# A nanobody against tRNA (guanine(46)-N(7))-methyltransferase

The surface covered by this nanobody spans a helix, a neighbouring loop and a stretch of strand on the tRNA (guanine(46)-N(7))-methyltransferase of an Actinomycetes bacterium. It mixes nonpolar side chains with charged ones and exposed backbone. All structures and outcomes described here were computed, and none was measured.

Target sequence: MAVASLDEVWIFFPDPWPKQREQSRRLLRPEVVAQLAEVLKPGGCIRLATDIEDYWRKSADIIASSGFFAAPTVGRPEWRIETVFEKRGNAAGLPAVDMSFERL

Starting nanobody: QVQLVESGGGSVQAGGSLRLSCAASGTISDIAVMGWFRQAPGKEREGVAALLVEVEFPYYADSVKGRFTVSLDNAKNTVYLQMNSLKPEDTALYYCAANKYDSKHLLRPEAYDYWGQGTQVTVSA

The two are predicted to dock like this:
Amino acid sequence: MAVASLDEVWIFFPDPWPKQREQSRRLLRPEVVAQLAEVLKPGGCIRLATDIEDYWRKSADIIASSGFFAAPTVGRPEWRIETVFEKRGNAAGLPAVDMSFERL
Amino acid sequence: QVQLVESGGGSVQAGGSLRLSCAASGTISDIAVMGWFRQAPGKEREGVAALLVEVEFPYYADSVKGRFTVSLDNAKNTVYLQMNSLKPEDTALYYCAANKYDSKHLLRPEAYDYWGQGTQVTVSA
């Protein structure tokens, strides 16, 4: 895979089904984050959106601790449309979180 | 306007602990980020820790990671900095800061519009 060839990597609503996907916190392990850093252009980013708190907290901590990315920012970009499912989750107290991590 | 008042500073021997508090008041419902900064004599102000308030996500400078913990008490509108395993090089005037917008540069003073008066932390060898 070419070094610094990607502008963005998107990780939106990783499926908690089936059981293999219950290990979603493995998706952004330190070695995976290092690989993403190699293929992302400086100024590129990782965009994460999920309503699974354990997933985004662990992912954000690994990315922030990697040394390759700036501090995260929080907020849903205008082009990521809130789904009906996401809206119902918000009303039930299970809000989605959107985070962005800029490649240094 | 946002007012920030720090407390909890003092003197401690190396290896000791202190907890700083930053009470926020005023128009605080839309604060996006809170930060802790410090300035030692003859040095520039540097970021120590920050908290993305909405999601309560902490972010730390490498020099304090594992020793300092930032947390929030929403009921009291107060952010804490728990400082453990203190070293003489942690001696500084510590400031609380806040901003109504987050930034990818949470440990830079330019990211913050509101500042407290500072509280002194002194760590003796």
């Amino acid at each position: 895979m070419a070094v610094a060839s990607l502008d963005e990597v998107w990780i939106f609503f990783p499926d908690p089904w089936p059981k293999q996907r219950e290990q979603s916190r493995r998706l952004l392990r330190p070695e995976v984050v290092a690989q993403l850093a190699e293929v992302l252009k400086p100024g590129g980013c990782i965009r994460l959106a999920t309503d699974i708190e354990d997933y985004w907290r662990k992912s954000a901590d690994i990315i922030a601790s990697s040394g390759f990315f700036a501090a995260p920012t929080v907020g849903r970009p205008e082009w990521r449309i809130e789904t009906v499912f996401e809206k119902r989750g918000n009303a039930a107290g299970l809000p989605a979180v959107d985070m962005s991590f800029e490649r240094l | 306007q946002v007012q920030l008042v720090e407390s909890g500073g003092g003197s401690v021997q190396a290896g000791g602990s202190l907890r700083l508090s930053c009470a926020a008041s005023g128009t605080i419902s839309d604060i996006a980020v809170m930060g802790w900064f410090r300035q030692a004599p003859g040095k520039e102000r540097e970021g120590v820790a920050a908290l993305l308030v909405e999601v309560e996500f902490p972010y730390y400078a490498d020099s304090v990671k594992g020793r300092f913990t930032v947390s929030l008490d929403n009921a009291k509108n107060t952010v804490y900095l728990q400082m453990n395993s203190l070293k003489p090089e942690d001696t500084a005037l510590y400031y609380c800061a806040a901003n109504k917008y987050d930034s990818k540069h949470l440990l830079r003073p330019e990211a913050y519009d509101y500042w407290g008066q500072g509280t002194q932390v002194t760590v003796s060898a």

Residues are numbered sequentially along each chain, without an antibody numbering scheme. A script chose the mutations, all in the binder, and each step was compared with the current lead, initially the starting nanobody.

## Step 1: p.Val55Ala

With p.Val55Ala in CDR2, the modelled interface deteriorated sharply. Valine had nestled against the target's Trp56, Val74 and Val97, its backbone hydrogen-bonded to target Arg57. The variant could not be placed reliably, probably because alanine was too small to fill this hydrophobic patch.

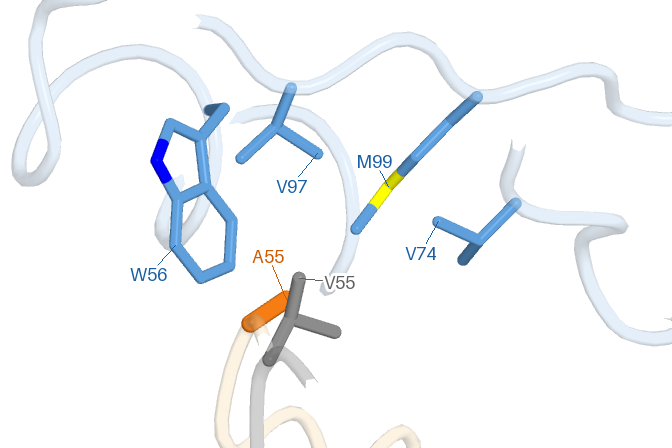
The p.Val55Ala site near target Trp56, Val74, Val97 and Met99, with the old side chain gray, the new one orange and target residues blue. These views use one predicted model apiece and draw its polar contacts as dashes; the text follows the consensus of the predictions, so the two can differ.

## Step 2: p.Leu52Ile, p.Lys104Pro and p.Glu110Ser

Combining p.Leu52Ile in CDR2 with p.Lys104Pro and p.Glu110Ser in CDR3 left the prediction essentially level, and the lead stayed. Leucine had touched target Pro72, and isoleucine reached Val74 too. Proline only grazed the target, giving up lysine's salt bridge to target Glu102 and backbone hydrogen bond with Ala71. Binder position 110 made no lasting contact either way. Gains and losses may have cancelled.

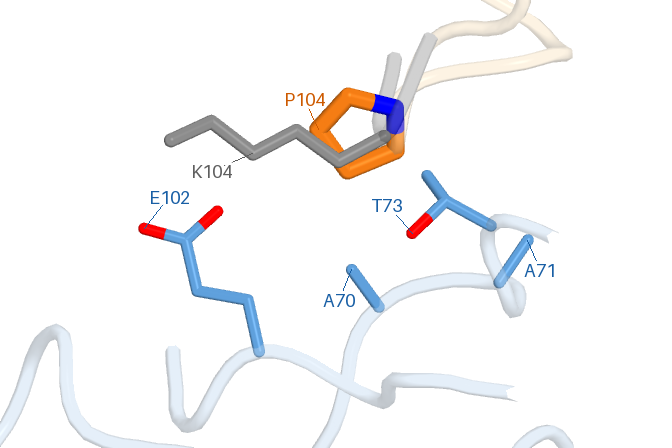
The p.Lys104Pro site beside target Ala70, Ala71, Thr73 and Glu102.

## Step 3: p.Leu52Arg and p.Glu56Thr

The CDR2 pair p.Leu52Arg and p.Glu56Thr was predicted to weaken binding greatly. Leucine had rested against target Pro72, and the backbone of binder Glu56 had bonded to target Arg57. No dependable binding mode remained. A charge beside the proline ring was a plausible cause, though the mutations were not separated.

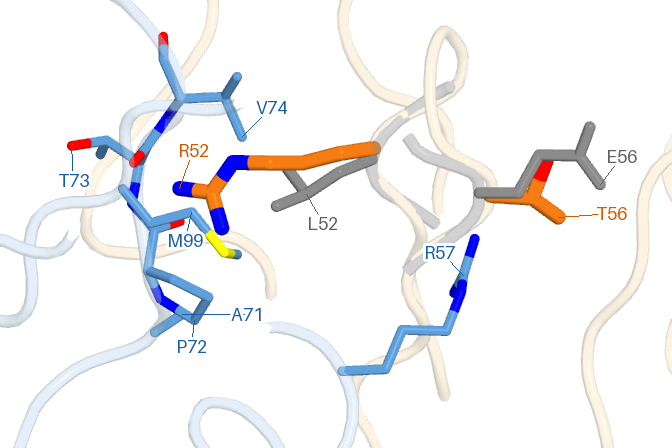
The p.Leu52Arg and p.Glu56Thr variant laid onto the earlier pose, near target Arg57, Pro72 and Val74.

## Step 4: p.Tyr59Asn

On its own, p.Tyr59Asn in CDR2 came out behind in the prediction. Tyrosine had covered target Ala64 and Ala71, whereas the variant's position was uncertain. Short, polar asparagine presumably could not replace a broad ring over these methyl groups.

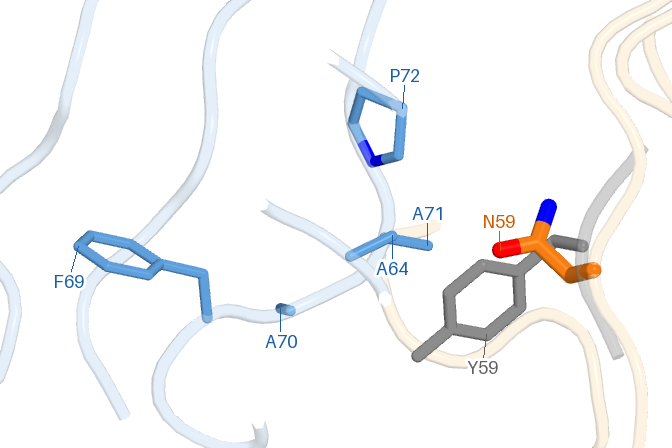
The p.Tyr59Asn site with target Ala64, Ala71 and Pro72.

## Step 5: p.Phe57Tyr, p.Lys104Arg and p.Leu106Asn

Together, p.Phe57Tyr in CDR2 and p.Lys104Arg and p.Leu106Asn in CDR3 were expected to hurt badly. Phenylalanine had lain against target Ala60, Asp61 and Pro72, lysine had engaged Ala71 and Glu102, and leucine had covered Ala71. No convincing complex emerged. Losing leucine's nonpolar surface may have mattered, but no single mutation could be blamed.

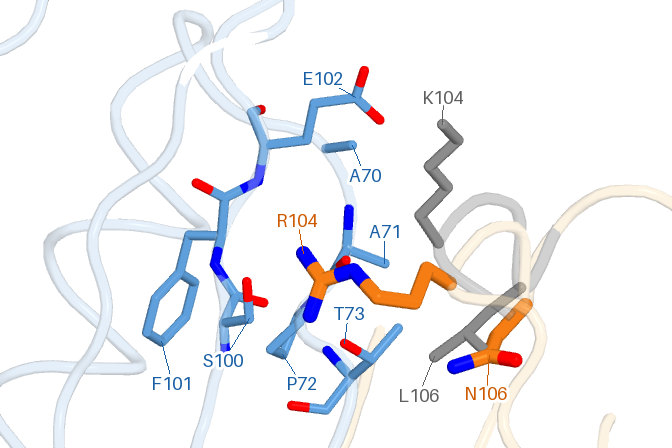
The p.Lys104Arg and p.Leu106Asn sites laid onto the earlier pose, near target Ala71, Thr73 and Glu102.

## Step 6: p.Asp102Gln

With p.Asp102Gln in CDR3, the modelled interface improved, giving a new lead. Aspartate had touched target Thr73 and hydrogen-bonded to the backbone of Val74. Glutamine kept both interactions and also leaned against Val74. Its longer, neutral side chain probably suited this partly nonpolar spot better.

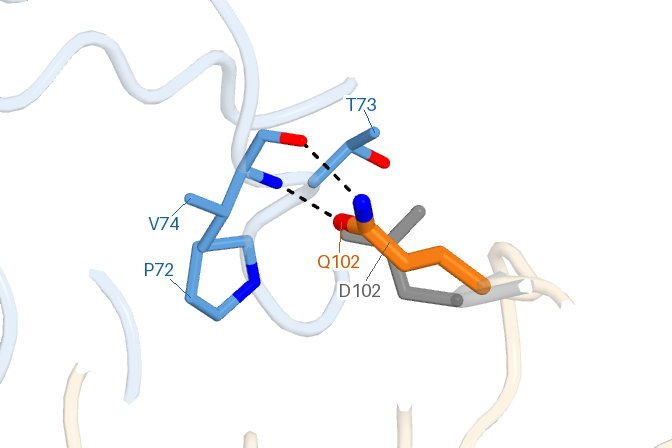
The p.Asp102Gln site beside target Pro72, Thr73 and Val74.

## Step 7: p.Glu54Arg and p.Phe57Trp

Adding p.Glu54Arg and p.Phe57Trp in CDR2 was expected to make little difference, and neither was kept. Arginine settled against target Val74, which glutamate had only brushed. Tryptophan gained target Trp56, Ala64 and a hydrogen bond to Asp61, but left Met99.

Elsewhere, binder Lys104 reached Ala70, Tyr59 lost Ala71, and Gln102 left Thr73 and switched its hydrogen bond from the Val74 backbone to that of Pro72. Contacts seemed to have been traded without net benefit.

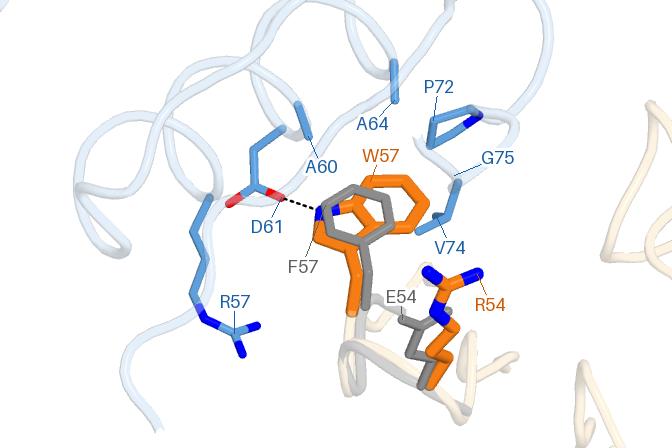
The p.Phe57Trp and p.Glu54Arg sites with target Ala60, Asp61, Ala64, Pro72 and Val74.

## Step 8: p.Leu52Lys

The single CDR2 mutation p.Leu52Lys fell far behind in the prediction. Leucine's contact with target Pro72 gave way to an unresolved binding mode. This result isolated position 52 and suggested that a positive charge was poorly tolerated against the nonpolar ring.

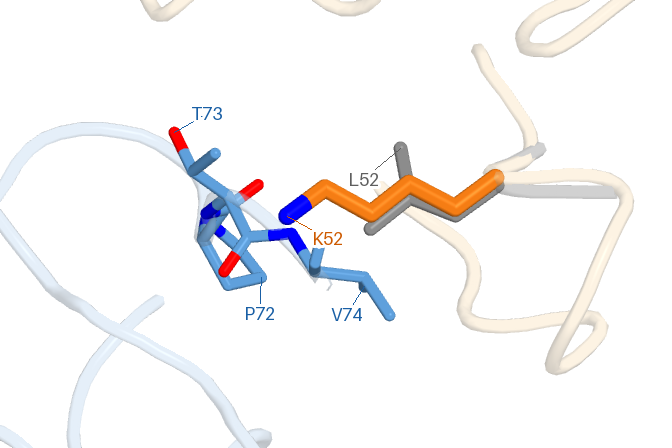
The p.Leu52Lys variant laid onto the earlier pose, beside target Pro72, Thr73 and Val74.

## Step 9: p.Leu52Ser and p.Glu56Ile

When p.Leu52Ser and p.Glu56Ile entered CDR2, the modelled interface deteriorated severely. Neither the old contact with target Pro72 nor the backbone bond to target Arg57 could be confirmed, because placement became unreliable. Serine may have left Pro72 uncovered, or removing glutamate may have cost a favorable charge near the arginine.

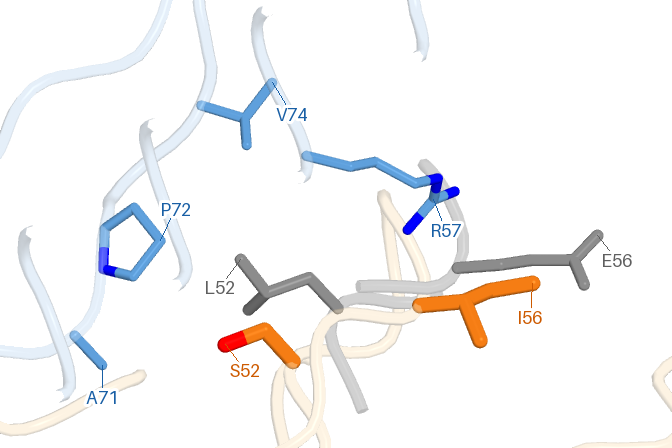
The p.Leu52Ser and p.Glu56Ile sites near target Arg57, Pro72 and Val74.

## Step 10: p.Leu52Trp and p.Gln102Phe

Introducing p.Leu52Trp in CDR2 and p.Gln102Phe in CDR3 was predicted to weaken binding substantially. The old side chains had covered target Pro72, Thr73 and Val74, and the variant found no trustworthy fit. Phenylalanine's side chain could not reproduce glutamine's hydrogen bond to the Val74 backbone, and two large rings may have crowded the loop.

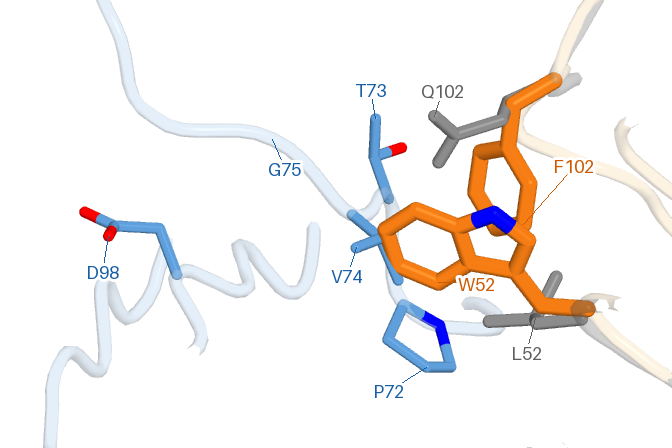
The p.Gln102Phe and p.Leu52Trp variant laid onto the earlier pose, near target Pro72, Thr73 and Val74.

## Step 11: p.Phe57Lys

In CDR2, p.Phe57Lys was expected to hurt considerably. Phenylalanine had sat among target Ala60, Asp61, Pro72 and Met99, while the lysine variant lacked a well-defined position. Although lysine might have paired with Asp61, this largely nonpolar site apparently needed a ring more than a complementary charge.

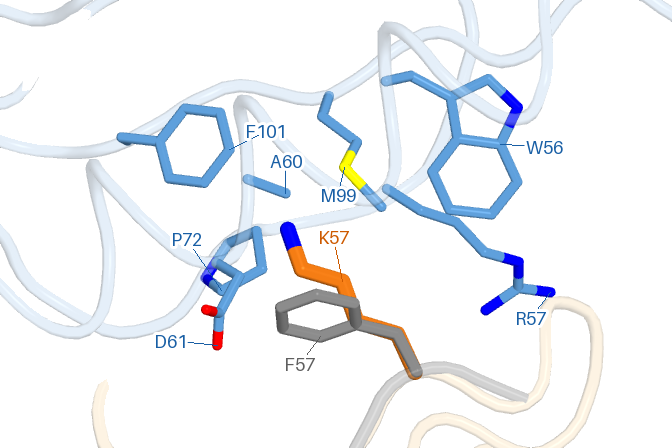
The p.Phe57Lys variant laid onto the earlier pose, among target Ala60, Asp61, Pro72 and Met99.

## Step 12: p.Leu52Tyr

The CDR2 mutation p.Leu52Tyr came out ahead in the prediction and became the current lead. Like leucine, tyrosine touched target Pro72, but it added contact with Val74 and a hydrogen bond to the Pro72 backbone. Binder Phe57 also reached target Trp56 and Tyr59 reached Pro72, while Gln102 lost Thr73. Tyrosine probably helped by extending nonpolar coverage while satisfying a backbone group.

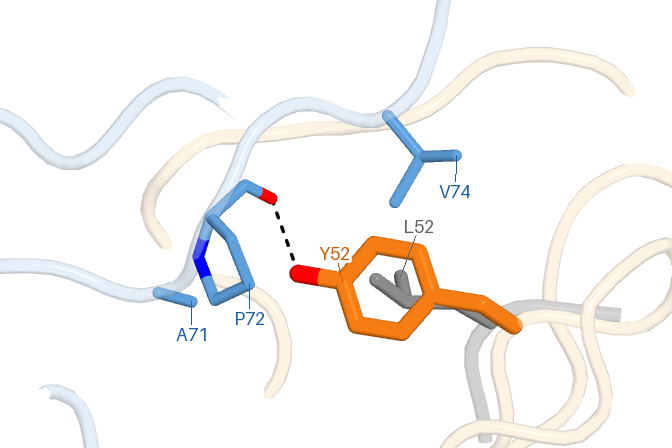
The p.Leu52Tyr site with target Ala71, Pro72 and Val74.

## Step 13: p.Val33Ile, p.Tyr52Ile and p.Phe57Tyr

The combination of p.Val33Ile in CDR1 with p.Tyr52Ile and p.Phe57Tyr in CDR2 was predicted to strengthen binding, and all three were carried forward. Binder position 33 had no steady contact before or after. Ile52 still covered target Pro72 and Val74, without tyrosine's hydrogen bond.

Binder Tyr57 kept target Trp56 and Ala60, exchanged Met99 for Pro72, and hydrogen-bonded to Asp61 and the backbone of Ala60 and Asp61. Binder Lys104 bonded to the Ala71 backbone, while Tyr59 lost Ala64. The new hydroxyl was a plausible, unproven contributor, and its presence here suggested that p.Phe57Tyr alone had not caused the setback in step 5.

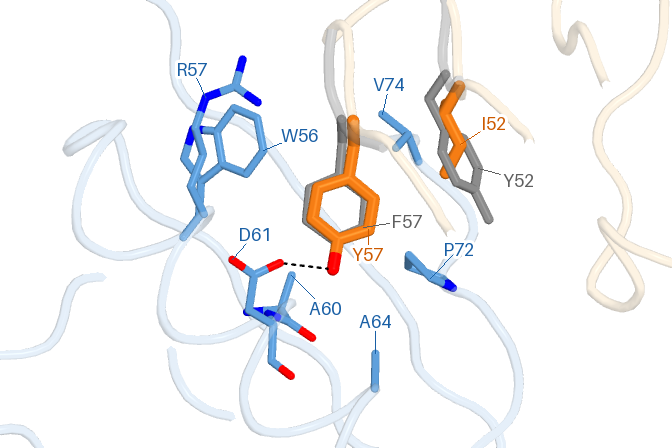
The p.Phe57Tyr and p.Tyr52Ile sites with target Trp56, Ala60, Asp61, Pro72 and Val74.

## Step 14: p.Tyr101Gln and p.Lys104Asn

In CDR3, p.Tyr101Gln and p.Lys104Asn were together expected to help, and the lead adopted both. Neither residue at binder position 101 held a persistent contact. Asn104 preserved the backbone bond with target Ala71, added contact with Ala70, and replaced the salt bridge to target Glu102 with a hydrogen bond. A compact amide may have fitted better, although an indirect effect of position 101 remained possible.

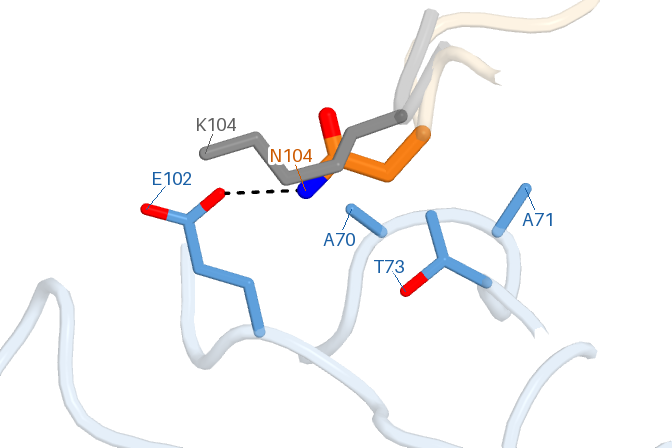
The p.Lys104Asn site beside target Ala70, Ala71, Thr73 and Glu102.

## Step 15: p.Ser103Gly

After p.Ser103Gly in CDR3, the modelled interface deteriorated markedly, so serine stayed. It had only skimmed target Pro72 and Thr73, and glycine still skimmed Thr73. However, neighbouring binder Asn104 lost its Ala70 contact and its backbone bond with Ala71. Glycine's flexibility may have loosened the loop that positioned it.

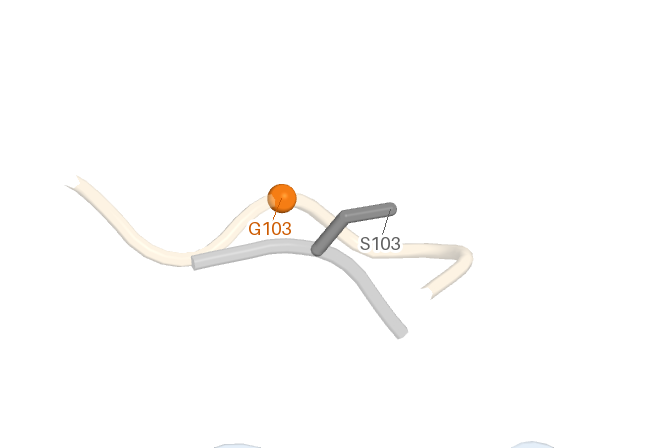
The p.Ser103Gly site, with no target residue close enough to be drawn.

## Step 16: p.Glu54Ala and p.Asn104Pro

Pairing p.Glu54Ala in CDR2 with p.Asn104Pro in CDR3 came out behind in the prediction and was not kept. Alanine lost glutamate's faint touch on target Val74. Proline retained a backbone bond with Ala71 but lost Ala70 and the hydrogen bond to target Glu102. Those losses may have contributed, but proline had been tolerated in the different setting of step 2, and neither mutation was tested alone.

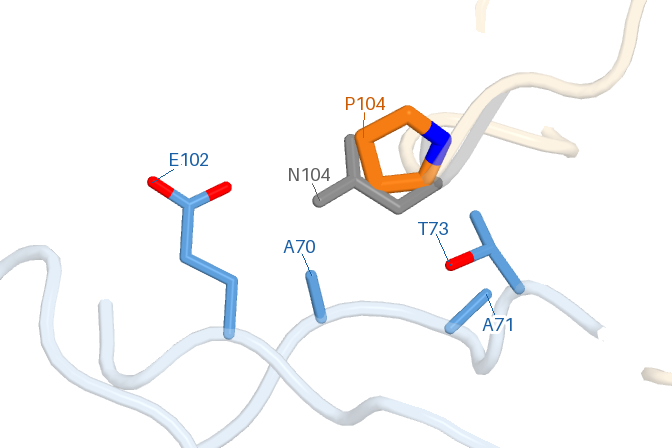
The p.Asn104Pro site with target Ala70, Ala71, Thr73 and Glu102.

## The final design

The lead from step 14 was the best overall, far ahead of the start in the prediction and with a confidently modelled interface. It carried p.Val33Ile, p.Leu52Ile, p.Phe57Tyr, p.Tyr101Gln, p.Asp102Gln and p.Lys104Asn.

Final nanobody: QVQLVESGGGSVQAGGSLRLSCAASGTISDIAIMGWFRQAPGKEREGVAALIVEVEYPYYADSVKGRFTVSLDNAKNTVYLQMNSLKPEDTALYYCAANKQQSNHLLRPEAYDYWGQGTQVTVSA

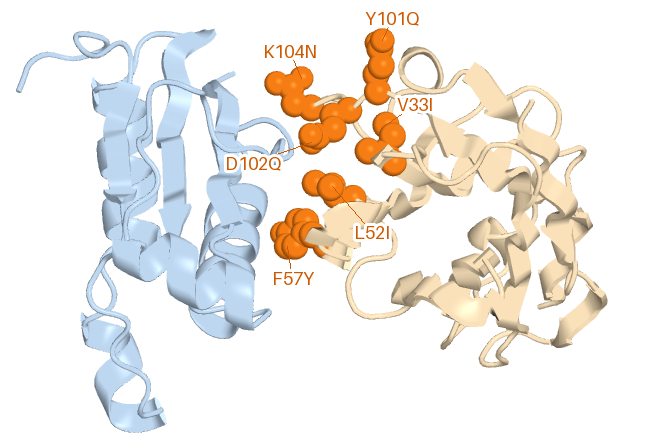
The final complex, with the target pale blue, the binder pale orange and side chains that differ from the start as orange spheres.

## What this target wants from a binder

In CDR2, the predictions favored valine at 55 against target Trp56, Val74 and Val97, and isoleucine or tyrosine at 52 over Pro72 and Val74. They favored aromatic rings at 57 and 59, with binder Tyr57 also hydrogen-bonding to the target helix. Binder Glu56 supplied a backbone bond to target Arg57.

In CDR3, the favored design had neutral amides: Gln102 bonded to the target's Val74 backbone, and Asn104 to target Glu102 and, through its backbone, Ala71. Binder Ser103 appeared to support this arrangement, while Leu106 covered Ala71.

The predictions argued against lysine at binder positions 52 or 57, alanine at 55, asparagine at 59 and glycine at 103. Arginine, serine and tryptophan at 52, and phenylalanine at 102, fared poorly only in combinations, so the case against them was less certain.